# An antibody Fv against a SnoaL-like domain, swap by swap

The surface this antibody covered on its target, a SnoaL-like domain-containing protein from Pseudomonadota, was made of helices, loops and a little strand. It mixed methionines and aromatic rings with charged side chains and exposed backbone. All the structures and binding outcomes described here were computer predictions, and none was measured.

Target sequence: MKELTRKMVDAVGDAFNANDIDEVMQYFAPNAIFDHAVGTEEHGVRFQGADVIRGVFSGLFEKVDNVHWETLACGIVANKAYCEYRRTAKHKDGTTEEYLSVDILTFKDGMIVHKDTYYKQRNA

Starting heavy and light variable domains: VH: QVQLQESGPGLVKPSETLSLTCTVSGFPVEKYRMHWVRQAPGKGLEWLGVIRGEFGETYNTPFTSRLTISVDTSKNQFSLKLSSVTAADTAVYYCARMGLYVLDHWGQGTLVTVSS VL: EIVLTQSPDFQSVTPKEKVTITCRASQSVSSYLHWYQQKPDQSPKLLIKHATELESGIPSRFSGSGSGTDFTLTINSLEAEDAATYYCQQDHEISLTFGQGTKLEIK

Computed backbone of the complex, before any changes:
């Protein structure tokens, strides 16, 4: 089994920062899971499968002029990457959004099988 | 324009190593999952394995001890080596690119015959 | 391993007829099931992607349906050039599998 490297994790981040849905989806396994940070379940809202995940991220990219994840720290343990970000979004109305977040990315055979997102909610 | 082309010897002796190269153009080879598929004469399609640049390889189970797939980013190529071949390895070998969850481009195929 | 079983293995068909080929997966592949056409001495050609999406340049007489475990390729007025072998293929997992193939002959 090929060991997960920082370069692999950075390539995923670069795809997201390009806001290119086709490049992003090249990294997700067909049966991947994306757990959003909010929701009524302990894992948040769970998005199952690449086609559903594509809809979520394409929807995000359509709502903003730009969204960016600045890497603050990244640690790798086995097939998992723990990535701390400063996430900024510039909305089409000119307002901006900024918060700290963590993604836990689980890889299998060079593909993301689970993206688990946590972030600091700044409203309320 | 996306293109894939297989190359290598058409004849390999039993017990030796079959070695093929796929040269690609129109895209960087390391950014896509790249596959090898073969087809014995008169038979169906058999998946051999896949490589994605720095993310590594996955091989079809029967081939895990004999198959090596590698990529050469500087030449925009990826390669197949199959060791200890027998007549059962006689086939047309195809390289193919994985697009968004589908093999969207295929090479034309190259016949490799294993014969003494 | 996800096994794909096609039916029939072989069919002799008359031009203008409707032809239906099925593919059954041993476990769910969601919509990650694709159909290829292969003519003698040619590489496989993508017809239908993601179960139902017609690939660009493929005639509209071809259509795909199904999800999960049961999939169908339909040719709605067979033409002579459609004589070929047809394969289903899944990439729901990183390890790909193909169906055994369905050969269509004219007559």
């Amino acid at each position: 089994m090929k060991e997960l490297t920082r370069k692999m994790v950075d390539a995923v981040g670069d795809a997201f920062n390009a806001n290119d849905i086709d490049e992003v989806m090249q990294y997700f396994a067909p049966n991947a899971i994306f757990d959003h940070a909010v929701g009524t379940e302990e894992h948040g809202v769970r998005f199952q499968g690449a086609d559903v995940i594509r809809g979520v991220f394409s929807g995000l990219f359509e709502k903003v002029d730009n969204v960016h994840w600045e890497t603050l720290a990244c640690g790798i343990v086995a097939n998992k990457a723990y990535c701390e970000y400063r996430r900024t979004a510039k909305h089409k109305d000119g307002t901006t959004e900024e918060y700290l977040s963590v993604d836990i990315l689980t890889f299998k055979d060079g593909m993301i099988v689970h993206k688990d997102t946590y972030y600091k909610q700044r409203n309320a | 324009q996306v293109q894939l082309q297989e190359s290598g010897p058409g004849l390999v002796k039993p017990s030796e190593t079959l070695s093929l190269t796929c040269t690609v153009s129109g895209f960087p080879v390391e950014k896509y999952r790249m596959h090898w598929v073969r087809q014995a004469p008169g038979k169906g399609l058999e998946w051999l394995g896949v490589i994605r640049g720095e993310f590594g390889e996955t091989y079809n189970t029967p081939f895990t001890s004999r198959l090596t797939i590698s990529v050469d980013t500087s030449k925009n190529q990826f390669s197949l080596k199959l060791s200890s071949v027998t007549a059962a390895d006689t086939a047309v070998y195809y390289c193919a690119r994985m697009g968004l969850y589908v093999l969207d481009h295929w090479g034309q195929g190259t016949l490799v015959t294993v014969s003494s | 391993e996800i096994v794909l079983t096609q039916s029939p293995d072989f069919q002799s068909v008359t031009p203008k007829e409707k032809v239906t080929i099925t593919c059954r997966a041993s476990q769910s592949v969601s919509s990650y099931l694709h159909w290829y056409q292969q003519k003698p001495d040619q590489s496989p050609k993508l017809l239908i992607k993601h179960a139902t999406e017609l690939e660009s340049g493929i005639p509209s007489r071809f259509s795909g349906s199904g999800s999960g475990t049961d999939f169908t390729l339909t040719i709605n007025s067979l033409e002579a050039e459609d004589a070929a072998t047809y394969y289903c293929q899944q990439d729901h997992e990183i390890s790909l599998t193909f169906g055994q193939g369905t050969k269509l002959e004219i007559k």

Numbering runs sequentially along each chain, with no antibody scheme. Binder residues are labelled heavy or light, and all others belong to the target.

In the starting design, which served as the first lead, CDR-H2 lay against target K7, M8 and Y27, while CDR-H3 met the stretch from M25 to P30. CDR-H1 reached E23, Q26 and M111, and the light chain touched P30, N31, A50, D109 and M111.

Mutant 1. With heavy G99P, predicted binding came out weaker than for the current lead. This CDR-H3 glycine had only grazed target Q26, so there was little direct contact to lose. The mutant could not be placed reliably, but proline restricts the backbone and may have bent the loop out of a useful shape.

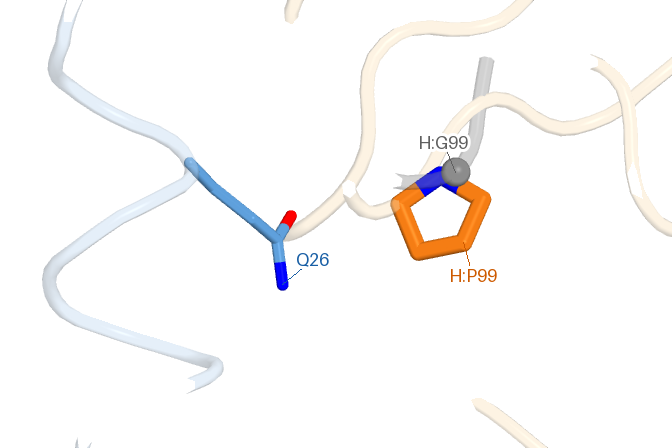
Heavy G99P near target Q26, with the old side chain in gray, the new one in orange and the target in blue. Each close-up shows one of several predicted models, with close polar atoms joined by dashes; some don't hold up in repeat predictions, and the text doesn't count them.

Mutant 2. Our calculations indicated that heavy Y101T disfavored complex formation. The CDR-H3 tyrosine had hydrogen-bonded to the backbone of target M25 and F28 while resting against F28, P30 and A50. Threonine's position was uncertain. It also carries a hydroxyl, but was probably too short to reach that backbone or cover the same surface.

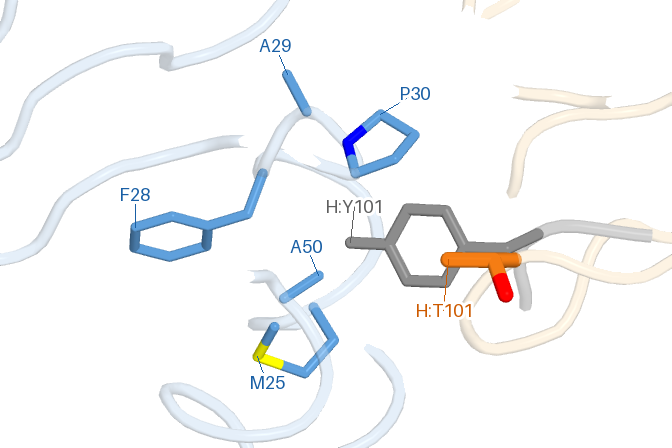
Heavy Y101T with target M25, F28, A29, P30 and A50.

Mutant 3. For heavy E54Y, predicted affinity was compromised. The glutamate, in CDR-H2, had leaned on target K7, and no dependable arrangement emerged for the tyrosine. A negative charge beside a lysine can help even without a salt bridge, and a bulky neutral ring would have given that up.

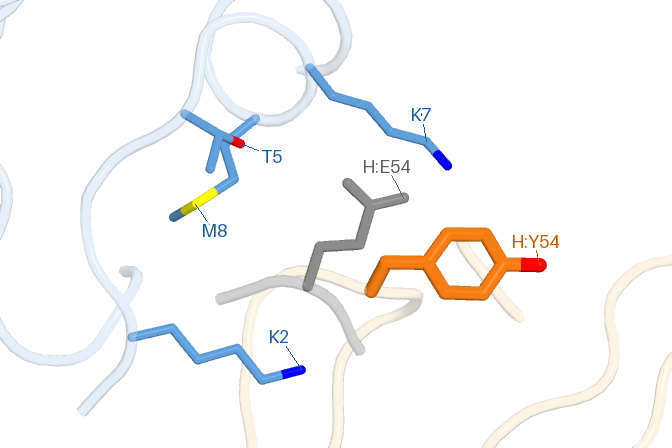
Heavy E54Y with target K2, T5, K7 and M8.

Mutant 4. With heavy R33S, the binder was predicted to rank below the current lead. This CDR-H1 arginine had lain against target M111. Where the serine would sit remained unclear, but a side chain so small plausibly left the methionine without a packing partner.

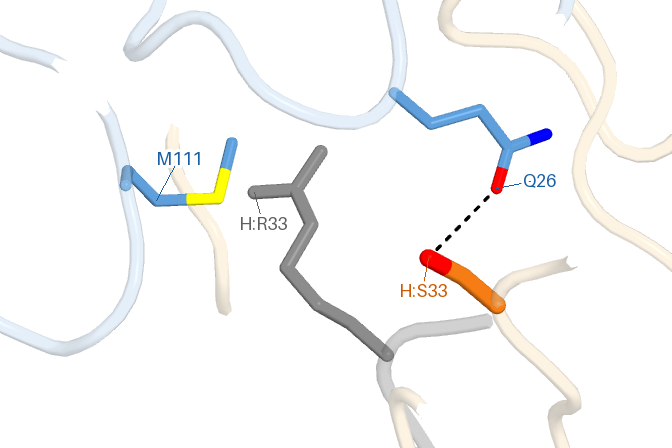
Heavy R33S near target Q26 and M111.

Mutant 5. The computed effect of heavy F55Y on binding was negative. The CDR-H2 phenylalanine had nestled among target M8, Y27, F107 and G110, a largely nonpolar pocket. Tyrosine adds only a hydroxyl, which may have been crowded there or buried without a hydrogen-bond partner. The mutant's structure was too uncertain to tell.

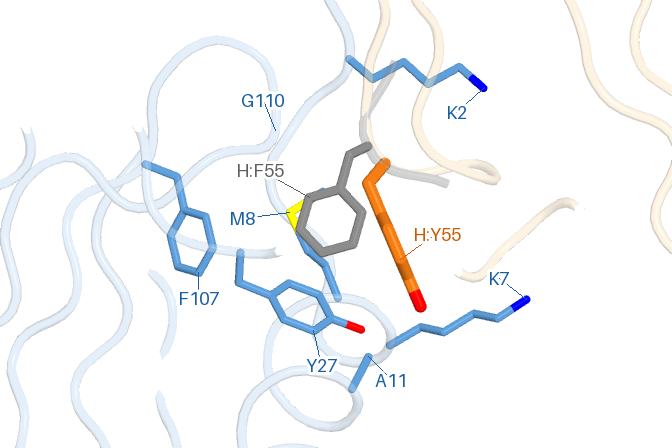
Heavy F55Y among target residues including M8, Y27, F107 and G110.

Mutant 6. With heavy E54D, modelled binding came out weaker than for the current lead. Aspartate kept the charge of the glutamate that had touched target K7, but was one carbon shorter and could not be positioned with confidence. Taken with the tyrosine swap, this suggested that the position needed glutamate's reach and flexibility, and that charge alone was insufficient.

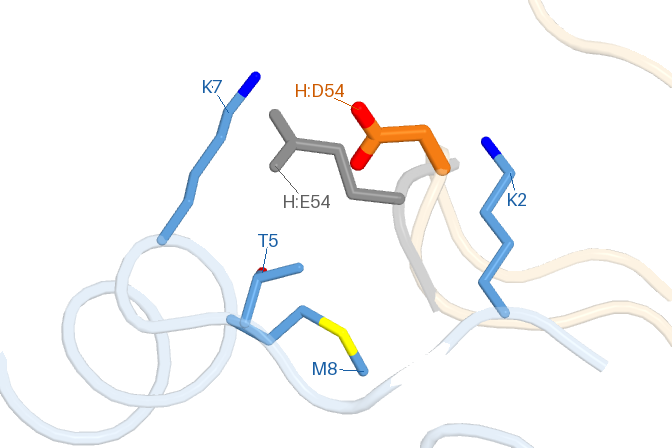
Heavy E54D with target K2, T5, K7 and M8.

Mutant 7. Our calculations indicated that heavy R52T made complex formation less favorable. From CDR-H2, the arginine had hydrogen-bonded to the backbone of target Q26 and pressed against Q26 and Y27. The mutant gave no trustworthy geometry, though a short, branched threonine seemed unlikely to span the gap for either job.

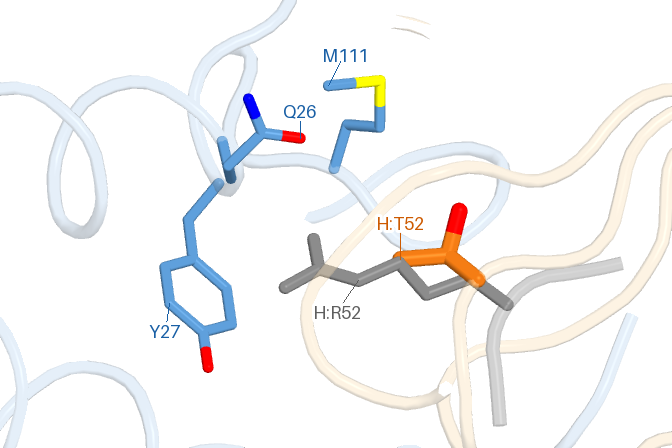
Heavy R52T near target Q26, Y27 and M111.

Mutant 8. For heavy T58K, predicted affinity was improved. The CDR-H2 threonine had hardly reached target D109, whereas lysine lay along it and formed a salt bridge. A longer, positively charged side chain suited this acidic loop residue, apparently enough to outweigh a lost contact between heavy F55 and target F107. This mutant became the current lead.

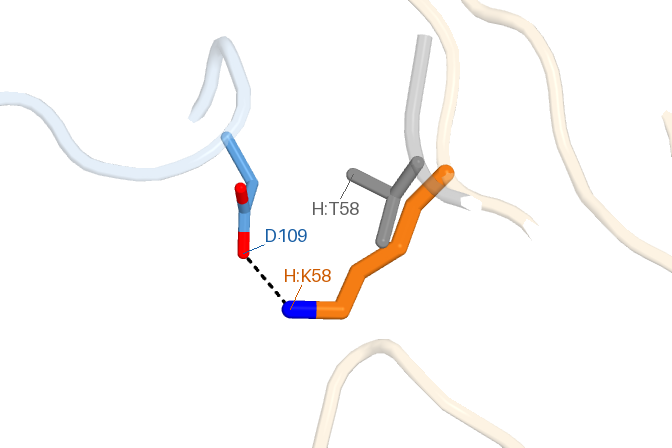
Heavy T58K beside target D109.

Mutant 9. With heavy G99Y, the binder was expected to rank above the current lead. Tyrosine settled against target Q26, which glycine had merely brushed. Next door, heavy L100 gained a backbone hydrogen bond to Q26, and light I94 picked up contact with M111 in this comparison. The ring probably filled spare room without the backbone constraint of proline. The swap was kept alongside heavy T58K.

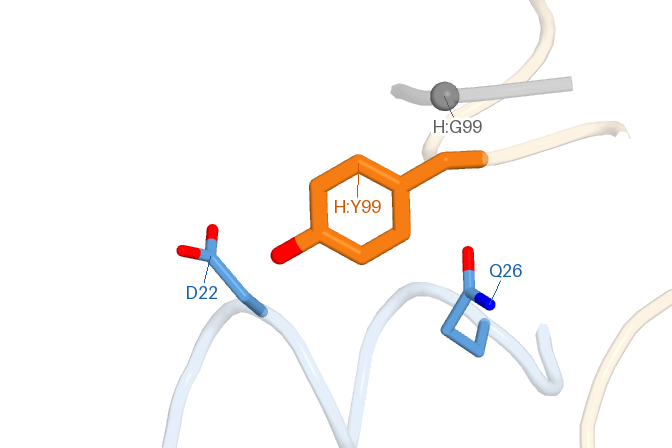
Heavy G99Y near target D22 and Q26.

Mutant 10. The predicted effect of heavy R33F on binding was strongly positive. Phenylalanine retained arginine's contact with target M111 and added G110. Elsewhere, heavy F55 and heavy E57 formed backbone-to-backbone hydrogen bonds with target K2 and M1 respectively, while light Y32 lost a hydrogen bond to the backbone of D51. An uncharged ring likely fitted this nonpolar patch better than arginine did, while supplying the bulk that serine lacked. The swap joined the current lead.

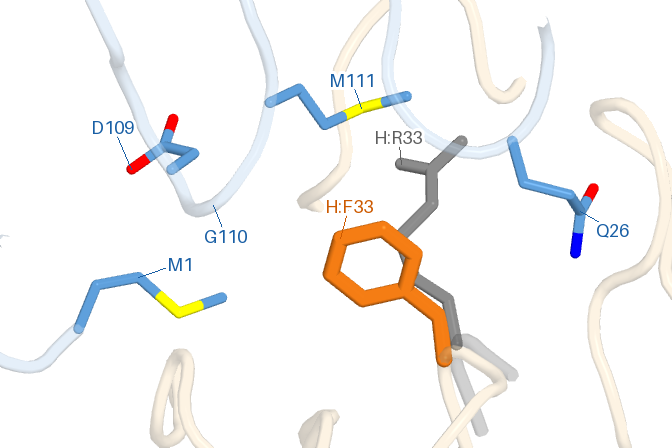
Heavy R33F with target M1, Q26, D109, G110 and M111.

Mutant 11. With heavy Y99E, computed binding came out far weaker than for the current lead. Glutamate made only glancing contact with target Q26, where tyrosine had packed, and the backbone hydrogen bond from heavy L100 to Q26 disappeared. The new negative charge may also have been unwelcome near target D22. Tyrosine stayed.

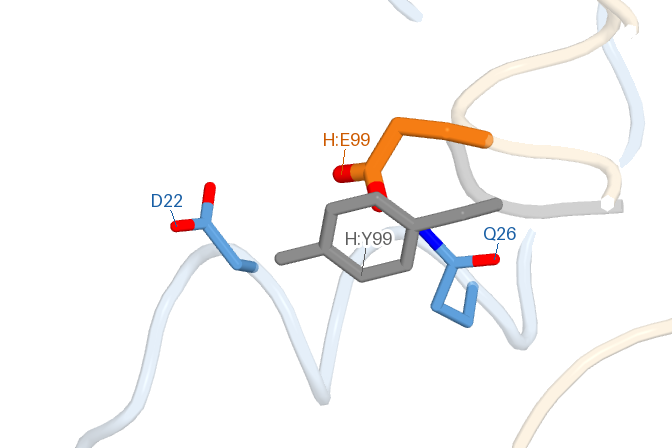
Heavy Y99E near target D22 and Q26.

Mutant 12. Our calculations indicated that heavy F55L disfavored the complex. In the current lead, phenylalanine touched target M8, Y27, G110 and, once again, F107. Leucine held on to M8, G110 and the backbone hydrogen bond with K2, but lost both aromatic partners. Heavy L100 also slipped off M25. Being hydrophobic seemed insufficient here without the breadth of a ring.

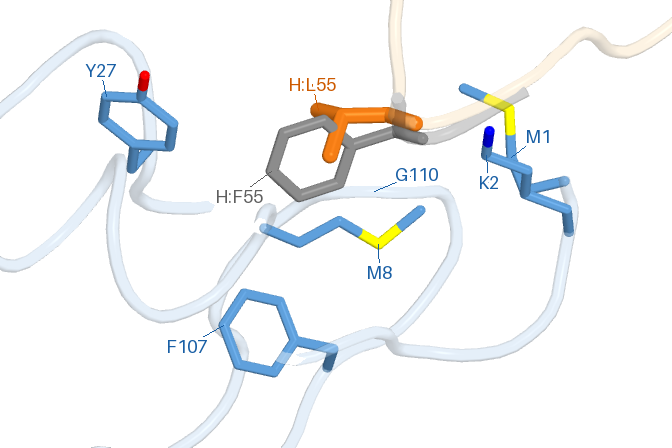
Heavy F55L with target M1, K2, M8, Y27, F107 and G110.

Mutant 13. For heavy F55W, predicted affinity was essentially unaltered. Tryptophan reproduced phenylalanine's packing and the backbone bond to target K2, and light S31 gained a hydrogen bond to D51 with no evident benefit. Room for a larger ring hinted that tyrosine's trouble had been its hydroxyl more than its size, although that swap was made in an earlier lead. Phenylalanine was retained.

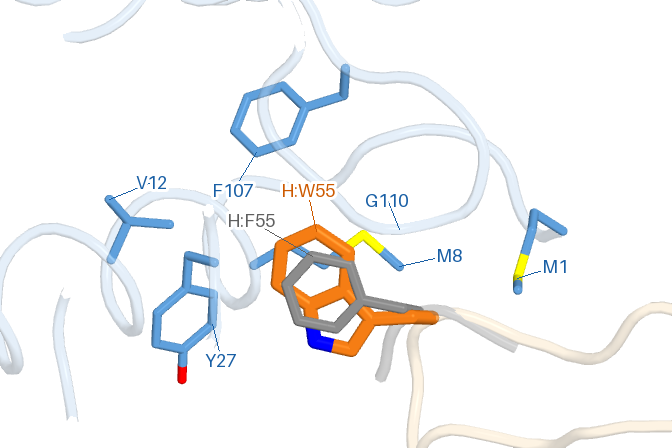
Heavy F55W with target M1, M8, V12, Y27, F107 and G110.

Mutant 14. With heavy L100S, the binder was predicted to fall below the current lead. The CDR-H3 leucine had covered target D22, M25 and Q26 and made a backbone hydrogen bond to Q26. Serine kept only a faint touch on Q26. Leucine's nonpolar bulk presumably seated the loop on this helix, helping the hydrogen bond to form.

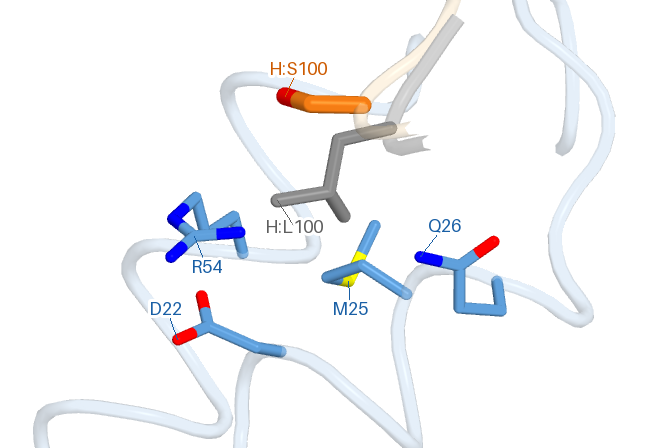
Heavy L100S with target D22, M25, Q26 and R54.

The best design overall was mutant 10, carrying heavy T58K, G99Y and R33F. Its predicted binding was far better than that of the starting design, and its interface was modelled with confidence.

Final sequences: VH: QVQLQESGPGLVKPSETLSLTCTVSGFPVEKYFMHWVRQAPGKGLEWLGVIRGEFGEKYNTPFTSRLTISVDTSKNQFSLKLSSVTAADTAVYYCARMYLYVLDHWGQGTLVTVSS VL: EIVLTQSPDFQSVTPKEKVTITCRASQSVSSYLHWYQQKPDQSPKLLIKHATELESGIPSRFSGSGSGTDFTLTINSLEAEDAATYYCQQDHEISLTFGQGTKLEIK

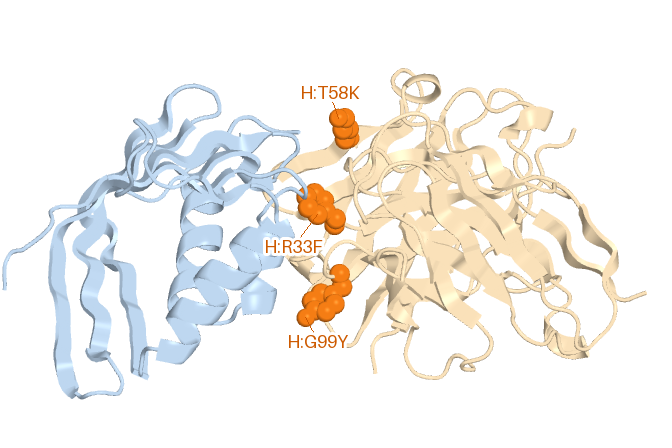
The whole final complex, with the target in pale blue, the binder in pale orange and the side chains of heavy F33, K58 and Y99 as orange spheres.

For this target, the predictions favored an interface carried mainly by the heavy chain, with aromatic rings at several points. They preferred phenylalanine at heavy 33 against target G110 and M111, and phenylalanine or tryptophan at heavy 55 among M8, Y27 and F107. In CDR-H3, they favored tyrosine at heavy 99 on Q26, leucine at heavy 100 across the helix, and tyrosine at heavy 101 reaching the backbone of M25 and F28. Light Y32 and light I94 added contacts with P30 and D109, but were never varied.

Around those rings, long charged side chains did best where each had a suitable partner: lysine at heavy 58 for target D109, glutamate at heavy 54 for K7, and arginine at heavy 52 for the Q26 backbone. The changes to avoid, by these predictions, were shortening the contact side chains, placing tyrosine at heavy 54 or 55, and putting proline or glutamate at heavy 99.